User: How does a small protein grip a surface that mixes acidic side chains with greasy patches and exposed strand backbone? Positive charge suits the acids but not the grease, and burying an acid without a partner is costly. The target is a DUF2283 domain-containing protein from Actinomycetes, and the binder is a 93-residue minibinder.
Target sequence: MFIEARIPLVCSYDSDADAAYIYLDHPIPAGAAEQLVPFEPEDGMFNLDLNADGHVLGVEIIGARKYLPPALLQAILAQSQDTNE
Starting binder sequence: GPPNRIIAYVDEDGNVNVYPIYIPGAPPVLSILYRRKEKGKTVTTVARKLLTEEEVEEVLNDPEKLKELIKEELKEKGVKVPKELKVEIKPPQ

This is the structural model for those sequences.
């Protein structure tokens, strides 16, 4: 069975550090992330934060201007301008 | 909130720009990206170290400790580290 859904996610982006964070669980409870799973693209750093049960809690993307799809990054930037940061 | 992600960009001249970030609920991590040119190509070496909350406070309040930690992590990756690192810790956003 194939299922497609549209689910809003919480994302953050720090433009000076060029680092985005995509939450799969938000907020992450204090101490919940017990493992860091790395992936190393050519010019950046991706980190998965996992809990004790192996669930992915969030994805950190360092090098977001290079590695995030431009439409997603623009959506994050546009929404932050519509709220008090 | 207090910073829990420390992103350090190191260039081949030994400049280190450090960005402390607060990601609610995420564990403390030092992330190091060392960019340099080798044989005409840009090469990036990455290193990461899980920190305790106490260690984050220590390195953000003592750039010399942060500098030594960055050197140690990059040396474990087998790369030649610039002899002198000049650390600048940016204010949190």
């Amino acid at each position: 069975m194939f299922i497609e859904a549209r689910i809003p996610l919480v994302c953050s982006y720090d433009s000076d550090a060029d680092a985005a964070y995509i939450y799969l669980d938000h907020p992450i409870p204090a101490g919940a992330a017990e493992q860091l799973v790395p992936f190393e693209p050519e010019d950046g750093m991706f980190n998965l934060d996992l809990n004790a049960d192996g669930h992915v809690l969030g994805v950190e993307i360092i090098g977001a201007r290079k590695y995030l799809p431009p439409a997603l990054l623009q959506a994050i930037l546009a929404q932050s301008q519509d709220t008090n940061e | 909130g207090p910073p829990n992600r420390i992103i350090a960009y190191v260039d081949e001249d030994g400049n280190v720009n450090v960005y402390p970030i607060y990601i609610p609920g995420a564990p403390p991590v030092l992330s190091i990206l060392y960019r340099r040119k080798e044989k005409g190509k840009t090469v990036t070496t990455v290193a990461r170290k899980l920190l305790t909350e106490e260690e984050v406070e220590e390195v953000l309040n003592d750039p010399e400790k942060l500098k030594e930690l960055i050197k140690e992590e990059l040396k474990e990756k087998g790369v030649k580290v610039p002899k002198e690192l000049k650390v600048e810790i940016k204010p949190p956003q």
What does the binder do there before any mutation?

Reply: The structures and binding effects discussed here are all inferred by computation; none has been observed in an experiment. In the starting model, the binder lays strands and a loop across the target. Binder I7 and L33 rest against target I62, while binder V29 and L50 cover target L36. Around that grease sit charge pairs: binder R5 with target D49 and E60, R35 with D43, and R48 with E40. This design is the first template.

User: The first variant carries four mutations: R5->E and Y19->F on the strands, P24->Y in the loop, and R35->E on strand 3. Does this set compromise binding relative to the template?

Reply: Yes, it is predicted to compromise it, so the template stays. Binder R5 bridges target D49 and E60, whereas E5 sits near E60 with the same negative charge. Binder R35 loses its salt bridge to target D43. F19 still touches target D16 and A17, and Y24 keeps the backbone H-bond to Y23 while adding contact with H26 and P27. Repulsion at position 5 is a plausible cause, but four mutations came together.

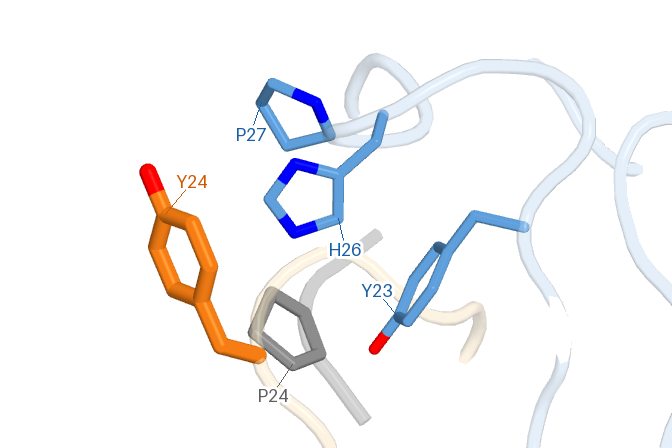
P24->Y in close-up, old side chain gray and new one orange, with target residues Y23, H26 and P27 in blue. These views use one predicted model apiece and draw its polar contacts as dashes; some don't hold up in repeat predictions, and the text doesn't count them.

User: Next is V46->K alone, on binder strand 4. Should it go into the affinity-maturation round?

Reply: Yes; it is predicted to boost binding, and K46 joins the template. V46 lies against target E40 and M45. K46 keeps both contacts, and its side chain also H-bonds to the backbone of target P41 and E42. The likely reason is that lysine offers a long greasy stem for M45 and a positive charge for an acidic stretch.

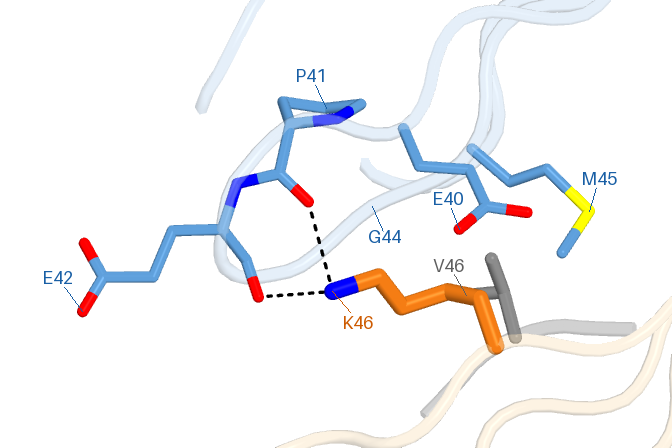
V46->K beside target residues E40, P41, E42, G44 and M45.

User: With K46 in place, the next variant combines R5->N, Y19->N, P27->L and A47->V. Where does it land relative to the template?

Reply: Above it, by prediction, so all four mutations are carried forward. Binder N5 gives up the salt bridges to target D49 and E60 and only grazes E60. N19 still touches target D16 and A17, and V47, like A47, is at the margin of M45. The clearest gain is in the loop: P27 meets only target A33, while L27 also reaches E34 and Q35. That extra contact may help, though the set doesn't isolate it.

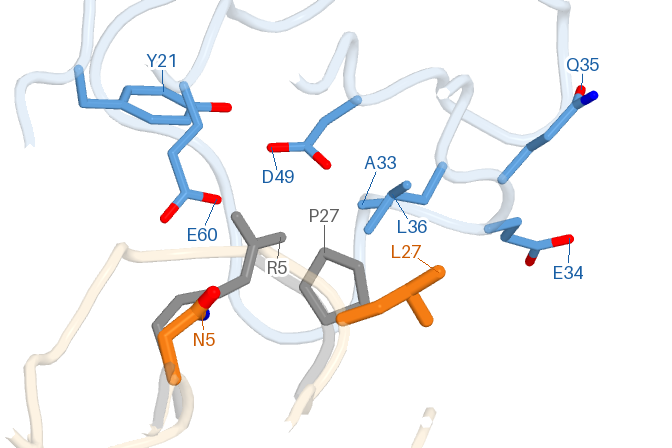
P27->L and R5->N, with target residues Y21, A33, E34, Q35, L36, D49 and E60.

User: Now L33->Y, in the middle of binder strand 3. How would you describe its impact on binding?

Reply: Negative, most likely, according to the model; the template keeps L33. The leucine rests against target G44, M45 and I62. Y33 gains an H-bond to target D43 but no longer touches I62, and binder T44 loses its own H-bond to D43. A plausible reading is that the polar gain doesn't repay the lost greasy contact.

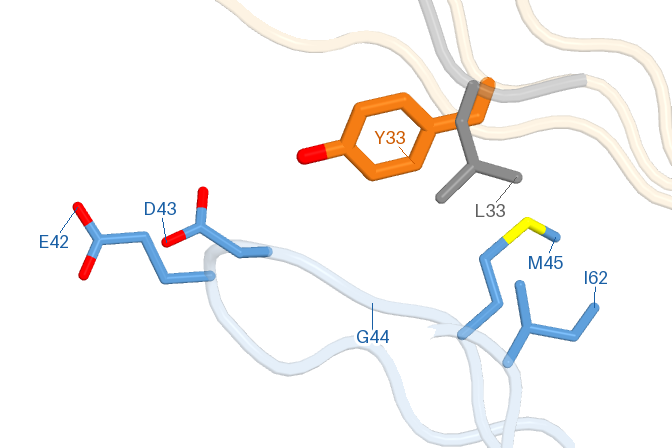
L33->Y near target residues E42, D43, G44, M45 and I62.

User: What about I7->L, on binder strand 1? Does swapping one greasy side chain for another of equal size compromise binding relative to the template?

Reply: Yes, and the predicted loss is large, so I7 stays. Both side chains lie against target A17 and I62, and N5 even gains an H-bond to target E60. Elsewhere, binder N19 loses D16, and I21 trades D14 for A17. These small shifts don't explain so large a drop. The two residues differ in where they branch, so shape may matter here, but that is only a guess.

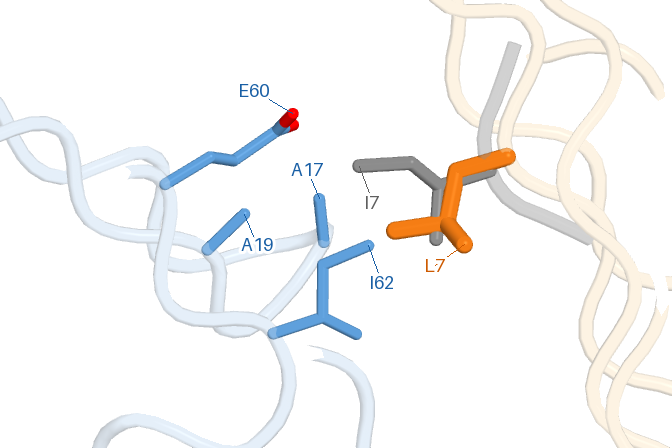
I7->L against target residues A17, A19, E60 and I62.

User: The next variant has N5->K, I7->Y, R35->T and K46->T. Should it go into the affinity-maturation round?

Reply: No; it is predicted to undermine binding, and the template is unchanged. Some contacts look richer: K5 bridges target D49 and E60, and Y7 adds A19 and an H-bond to E60 while keeping A17 and I62. Against that, T35 loses the salt bridge to target D43, and T46 swaps the H-bonds to the backbone of P41 and E42 for one to E40. Losing lysine's reach and charge at 46 may contribute, but the mutations can't be separated.

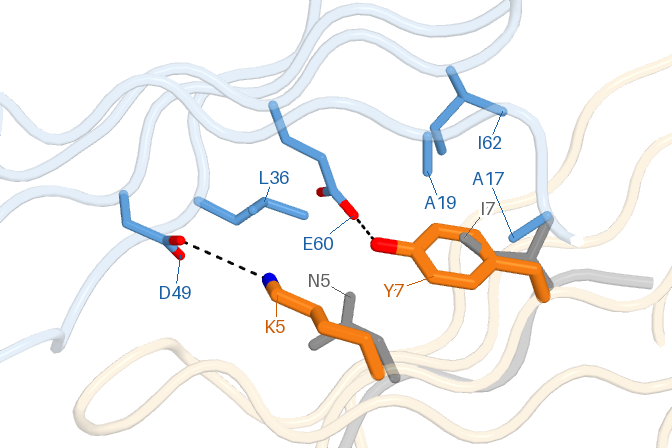
I7->Y and N5->K, with target residues A17, A19, L36, D49, E60 and I62.

User: Another four: I7->Y again, A26->R in the loop, and L33->H and R35->K on strand 3. Where does this variant land relative to the template?

Reply: Far below it, by prediction, so nothing carries over. Y7 makes the same added contacts with target A19 and E60, and R26 forms salt bridges with D49 and E60. But H33 keeps only G44, losing target M45 and I62, and K35 doesn't hold D43. The likeliest weak point is a polar ring where leucine covered grease, though the blame is shared among four mutations.

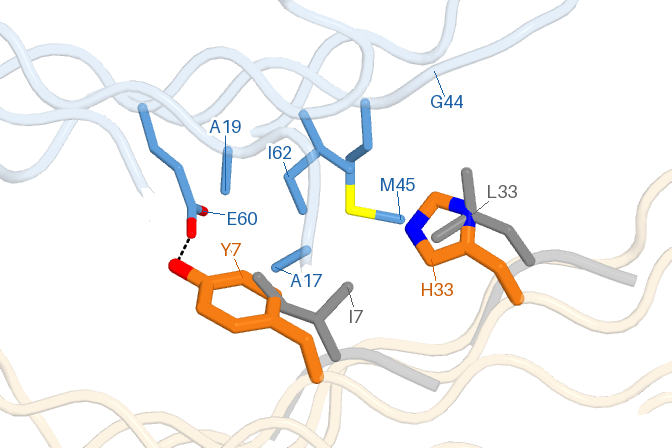
I7->Y and L33->H, with target residues A17, A19, G44, M45, E60 and I62.

User: R35->E now comes alone, at the strand 3 position facing target D43. How would you describe its impact on binding?

Reply: Negligible, most likely, in the model's view; the template keeps R35. The arginine's salt bridge to target D43 disappears, and E35 makes no lasting contact with the target. The inference is that this charge pair adds little, perhaps because it sits where water can serve both partners.

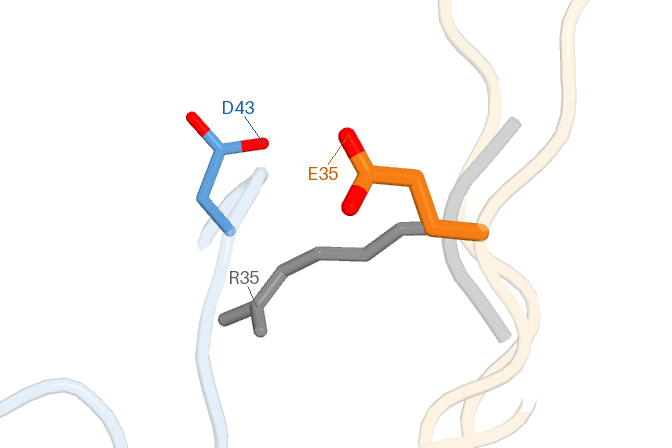
R35->E beside target residue D43.

User: V47->A returns a strand 4 position to its starting residue. Does it compromise binding relative to the template?

Reply: No, it is a predicted improvement, and A47 enters the template. Neither side chain does more than graze target M45, so the effect isn't a direct one. Around it, binder P24 regains its backbone H-bond to target Y23, A26 touches Y21 and L27 reaches L36, while I23 loses E60 and G25 loses its backbone H-bond to A33. These mixed changes don't settle the cause. The result does suggest that valine at 47 wasn't what helped the earlier four-mutation set.

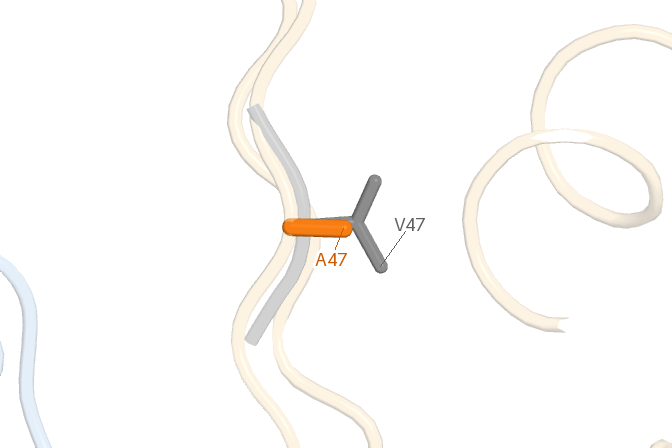
V47->A in close-up, with no target residue near enough to be drawn.

User: In the binder's loop, G25->D gives a bare backbone position a charged side chain. Should it go into the affinity-maturation round?

Reply: No; it is predicted to undermine binding badly, and G25 stays. The glycine only grazes target I28 and A33. D25 presses against target I28 and A30, and neighbouring P24 loses its backbone H-bond to Y23. A likely reason is that a negative charge is poorly matched to those greasy neighbours.

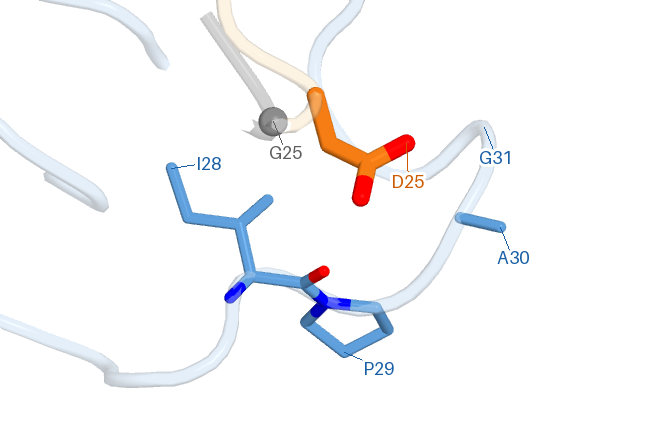
G25->D near target residues I28, P29, A30 and G31.

User: Back on strand 4, K46->Y puts an aromatic ring where the lysine was. Where does this variant land relative to the template?

Reply: Below it, by prediction, so K46 remains. Y46 keeps contact with target E40 and M45, adds G44, and still H-bonds through its side chain to the backbone of P41 and E42. What it lacks is positive charge, which probably matters beside target E40 and E42. Binder R48 also stops resting against E40, though its salt bridge there persists.

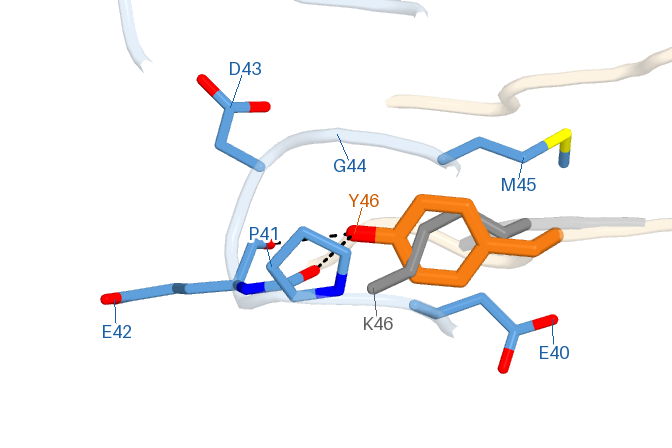
K46->Y with target residues E40, P41, E42, D43, G44 and M45.

User: The next variant makes I7->R and Y9->K on strand 1, plus P24->V and A26->K in the loop. How would you describe its impact on binding?

Reply: Strongly negative, most likely, as modelled; the template holds. New salt bridges do form, from R7 to target D14 and E60 and from K26 to D49 and E60. Yet R7 leaves target I62, K9 loses the contact with A17, and V24 lacks the backbone H-bond to Y23. Putting charge where I7 covered grease is a plausible cost, but the set doesn't isolate it.

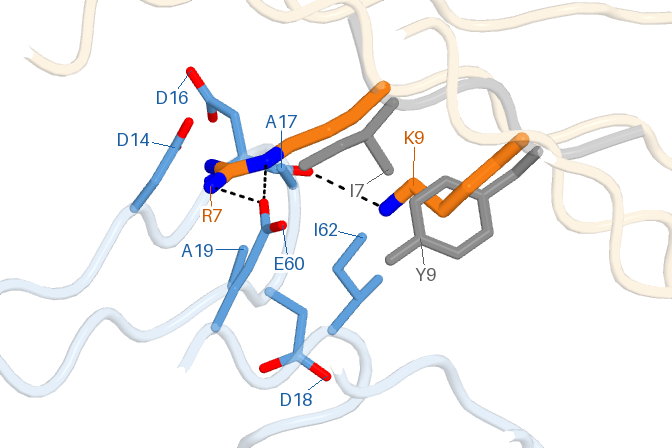
I7->R and Y9->K, with target residues D14, D16, A17, D18, A19, E60 and I62.

User: Then A26->L in the loop, V29->S on strand 3, and A47->R and L50->E on strand 4. Does this set compromise binding relative to the template?

Reply: Yes, it is predicted to compromise it, and none of the four is kept. L26 widens its contact from target Y21 to D49 and E60, while R47 still only grazes M45. The losses gather at target L36: V29 and L50 both touch it, and neither S29 nor E50 does. Uncovering that greasy residue is the likely problem, without saying which mutation matters more.

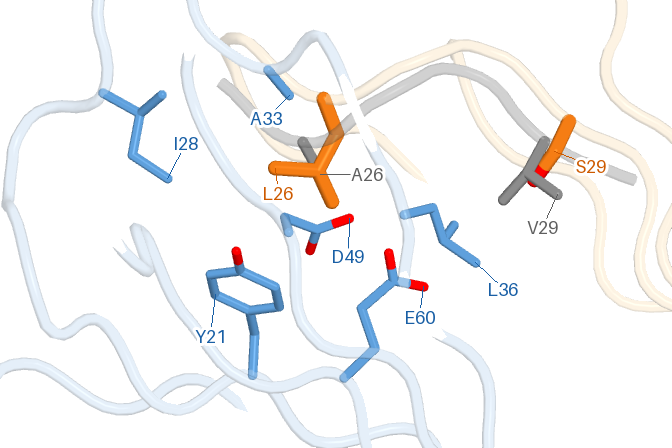
A26->L and V29->S near target residues Y21, I28, A33, L36, D49 and E60.

User: I32->A trims a strand 3 side chain that only grazes target M45. Should it go into the affinity-maturation round?

Reply: No; it is predicted to undermine binding severely, so I32 stays. The model doesn't settle on a reliable placement for this variant, so there are no new contacts to compare. Since I32 does so little at the interface, its bulk may instead support the binder's own fold, but the contacts can't confirm that.

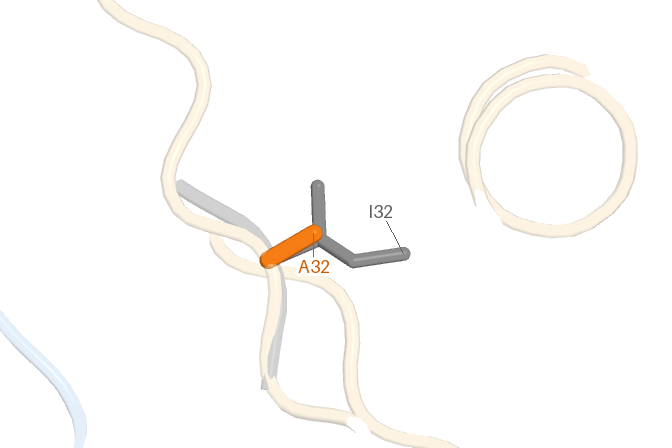
I32->A laid onto the earlier design's pose, with no target residue near enough to be drawn.

User: Position 35 again, this time R35->P. Where does this variant land relative to the template?

Reply: On par, by prediction, and the template keeps R35. P35 loses the salt bridge to target D43 and makes no lasting contact of its own. Binder N19 and I21 pick up small contacts with target D16 and A17. As with R35->E, the inference is that the pair with D43 is dispensable.

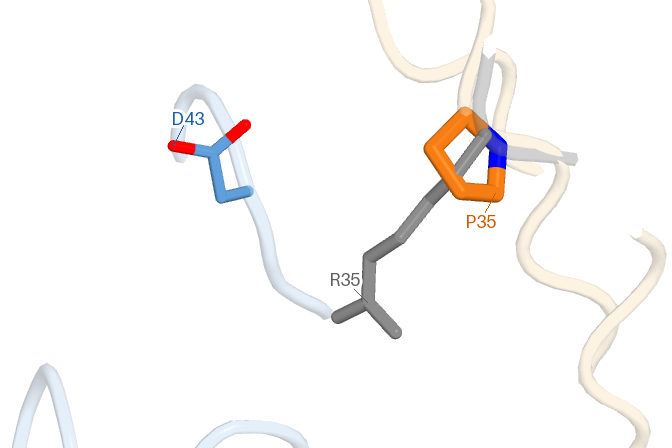
R35->P beside target residue D43.

User: The next four are L27->E in the loop, R35->E, K46->L, and K77->R on helix 2. How would you describe their impact on binding?

Reply: Strongly negative, most likely, by computation; the template stands. E27 still touches target A33, E34 and L36 and gains H-bonds, but it brings negative charge close to E34 and D49. L46 keeps target E40 and M45 yet loses the H-bonds to the backbone of P41 and E42. R77 adds a salt bridge to E40 that doesn't rescue the set. The charge changes at 27 and 46 are the likelier causes, since R35->E alone is neutral.

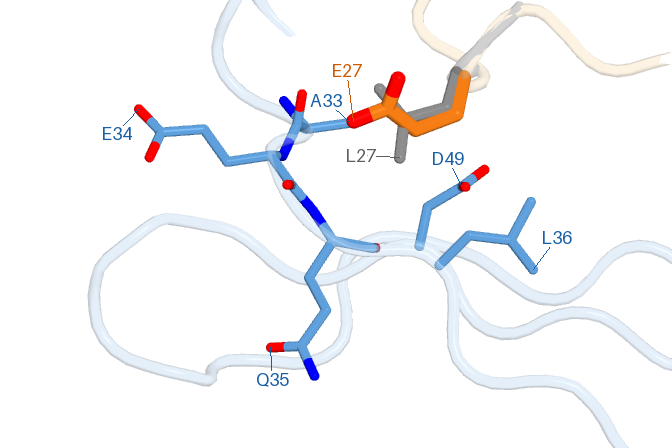
L27->E with target residues A33, E34, Q35, L36 and D49.

User: I23->P changes the loop residue just before P24. Does it compromise binding relative to the template?

Reply: Yes, it is predicted to compromise it, and I23 stays. P23 still rests against target Y21, and N5 gains an H-bond to E60. But binder P24 loses its backbone H-bond to target Y23, and L50 loses L36. Proline is rigid, so it may disturb how the loop settles.

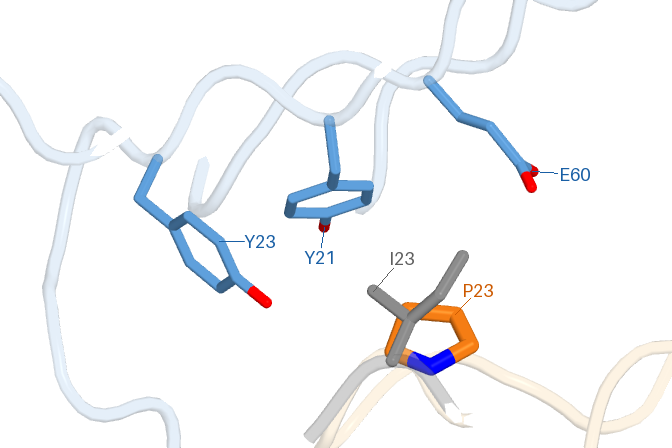
I23->P near target residues Y21, Y23 and E60.

User: The last variant has I21->R on strand 2, V29->A on strand 3, V43->I on strand 4 and E54->K on helix 1. Should it go into the affinity-maturation round?

Reply: No; it is predicted to undermine binding, so the template is final. R21 forms salt bridges with target D14 and E60, but A29 no longer covers L36, and P24 loses its backbone H-bond to Y23. Positions 43 and 54 touch nothing on the target before or after. The shorter side chain at 29 may cost greasy contact, though the set leaves that open.

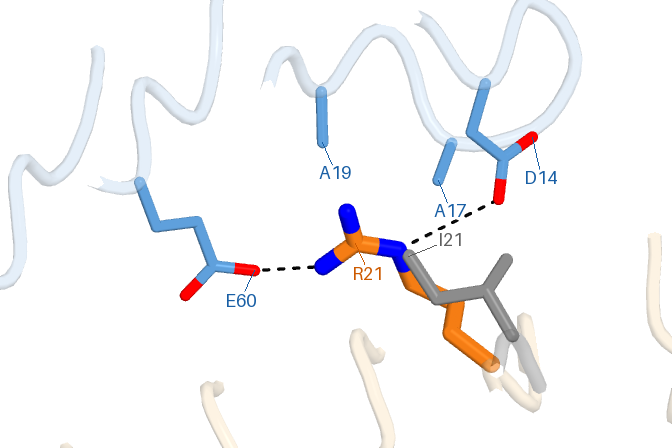
I21->R with target residues D14, A17, A19 and E60.

User: So which design is the overall best, and what does this target want from a binder?

Reply: The best is the template after V47->A. It differs from the start by R5->N, Y19->N, P27->L and V46->K, and its predicted gain over the start is large.
Final binder sequence: GPPNNIIAYVDEDGNVNVNPIYIPGALPVLSILYRRKEKGKTVTTKARKLLTEEEVEEVLNDPEKLKELIKEELKEKGVKVPKELKVEIKPPQ

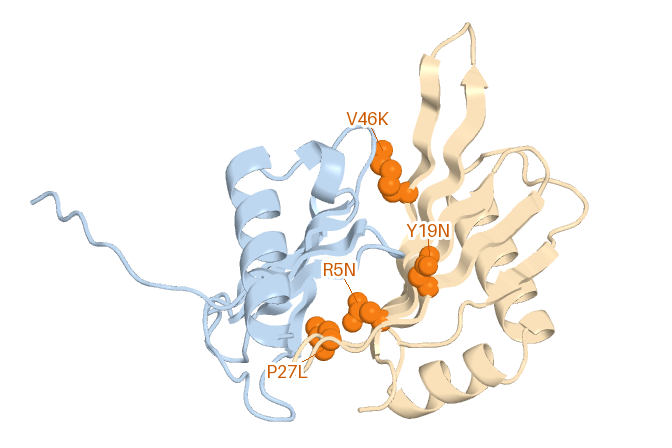
The whole final complex, target pale blue and binder pale orange, with the side chains that differ from the start as orange spheres.

User: Which positions carry the interface, and what should be avoided?

Reply: The predictions favor a greasy core with charge placed selectively around it. Binder position 7 wants isoleucine against target A17 and I62: leucine alone is much worse, and tyrosine and arginine appear only in losing sets. Position 33 wants leucine over target M45 and I62. Position 46 wants lysine, which reaches the backbone of target P41 and E42 in an acidic stretch; valine and tyrosine are both weaker there.

In the loop, keep G25 free of an acidic side chain and keep I23 rather than proline. Leucine at 27 looks useful across target A33 to L36, and V29 and L50 seem to help cover L36, but those three rest on combined mutations. I32 matters despite touching little, so judge a residue by more than its contacts.

Charge needs the same care. An acid at position 5, near target E60, is best avoided, though that too comes from a combined set. Position 35 tolerates glutamate or proline, so its salt bridge to D43 isn't worth protecting at the expense of other sites. Several losing variants gain salt bridges or H-bonds, so new polar contacts alone are a poor guide to predicted binding here.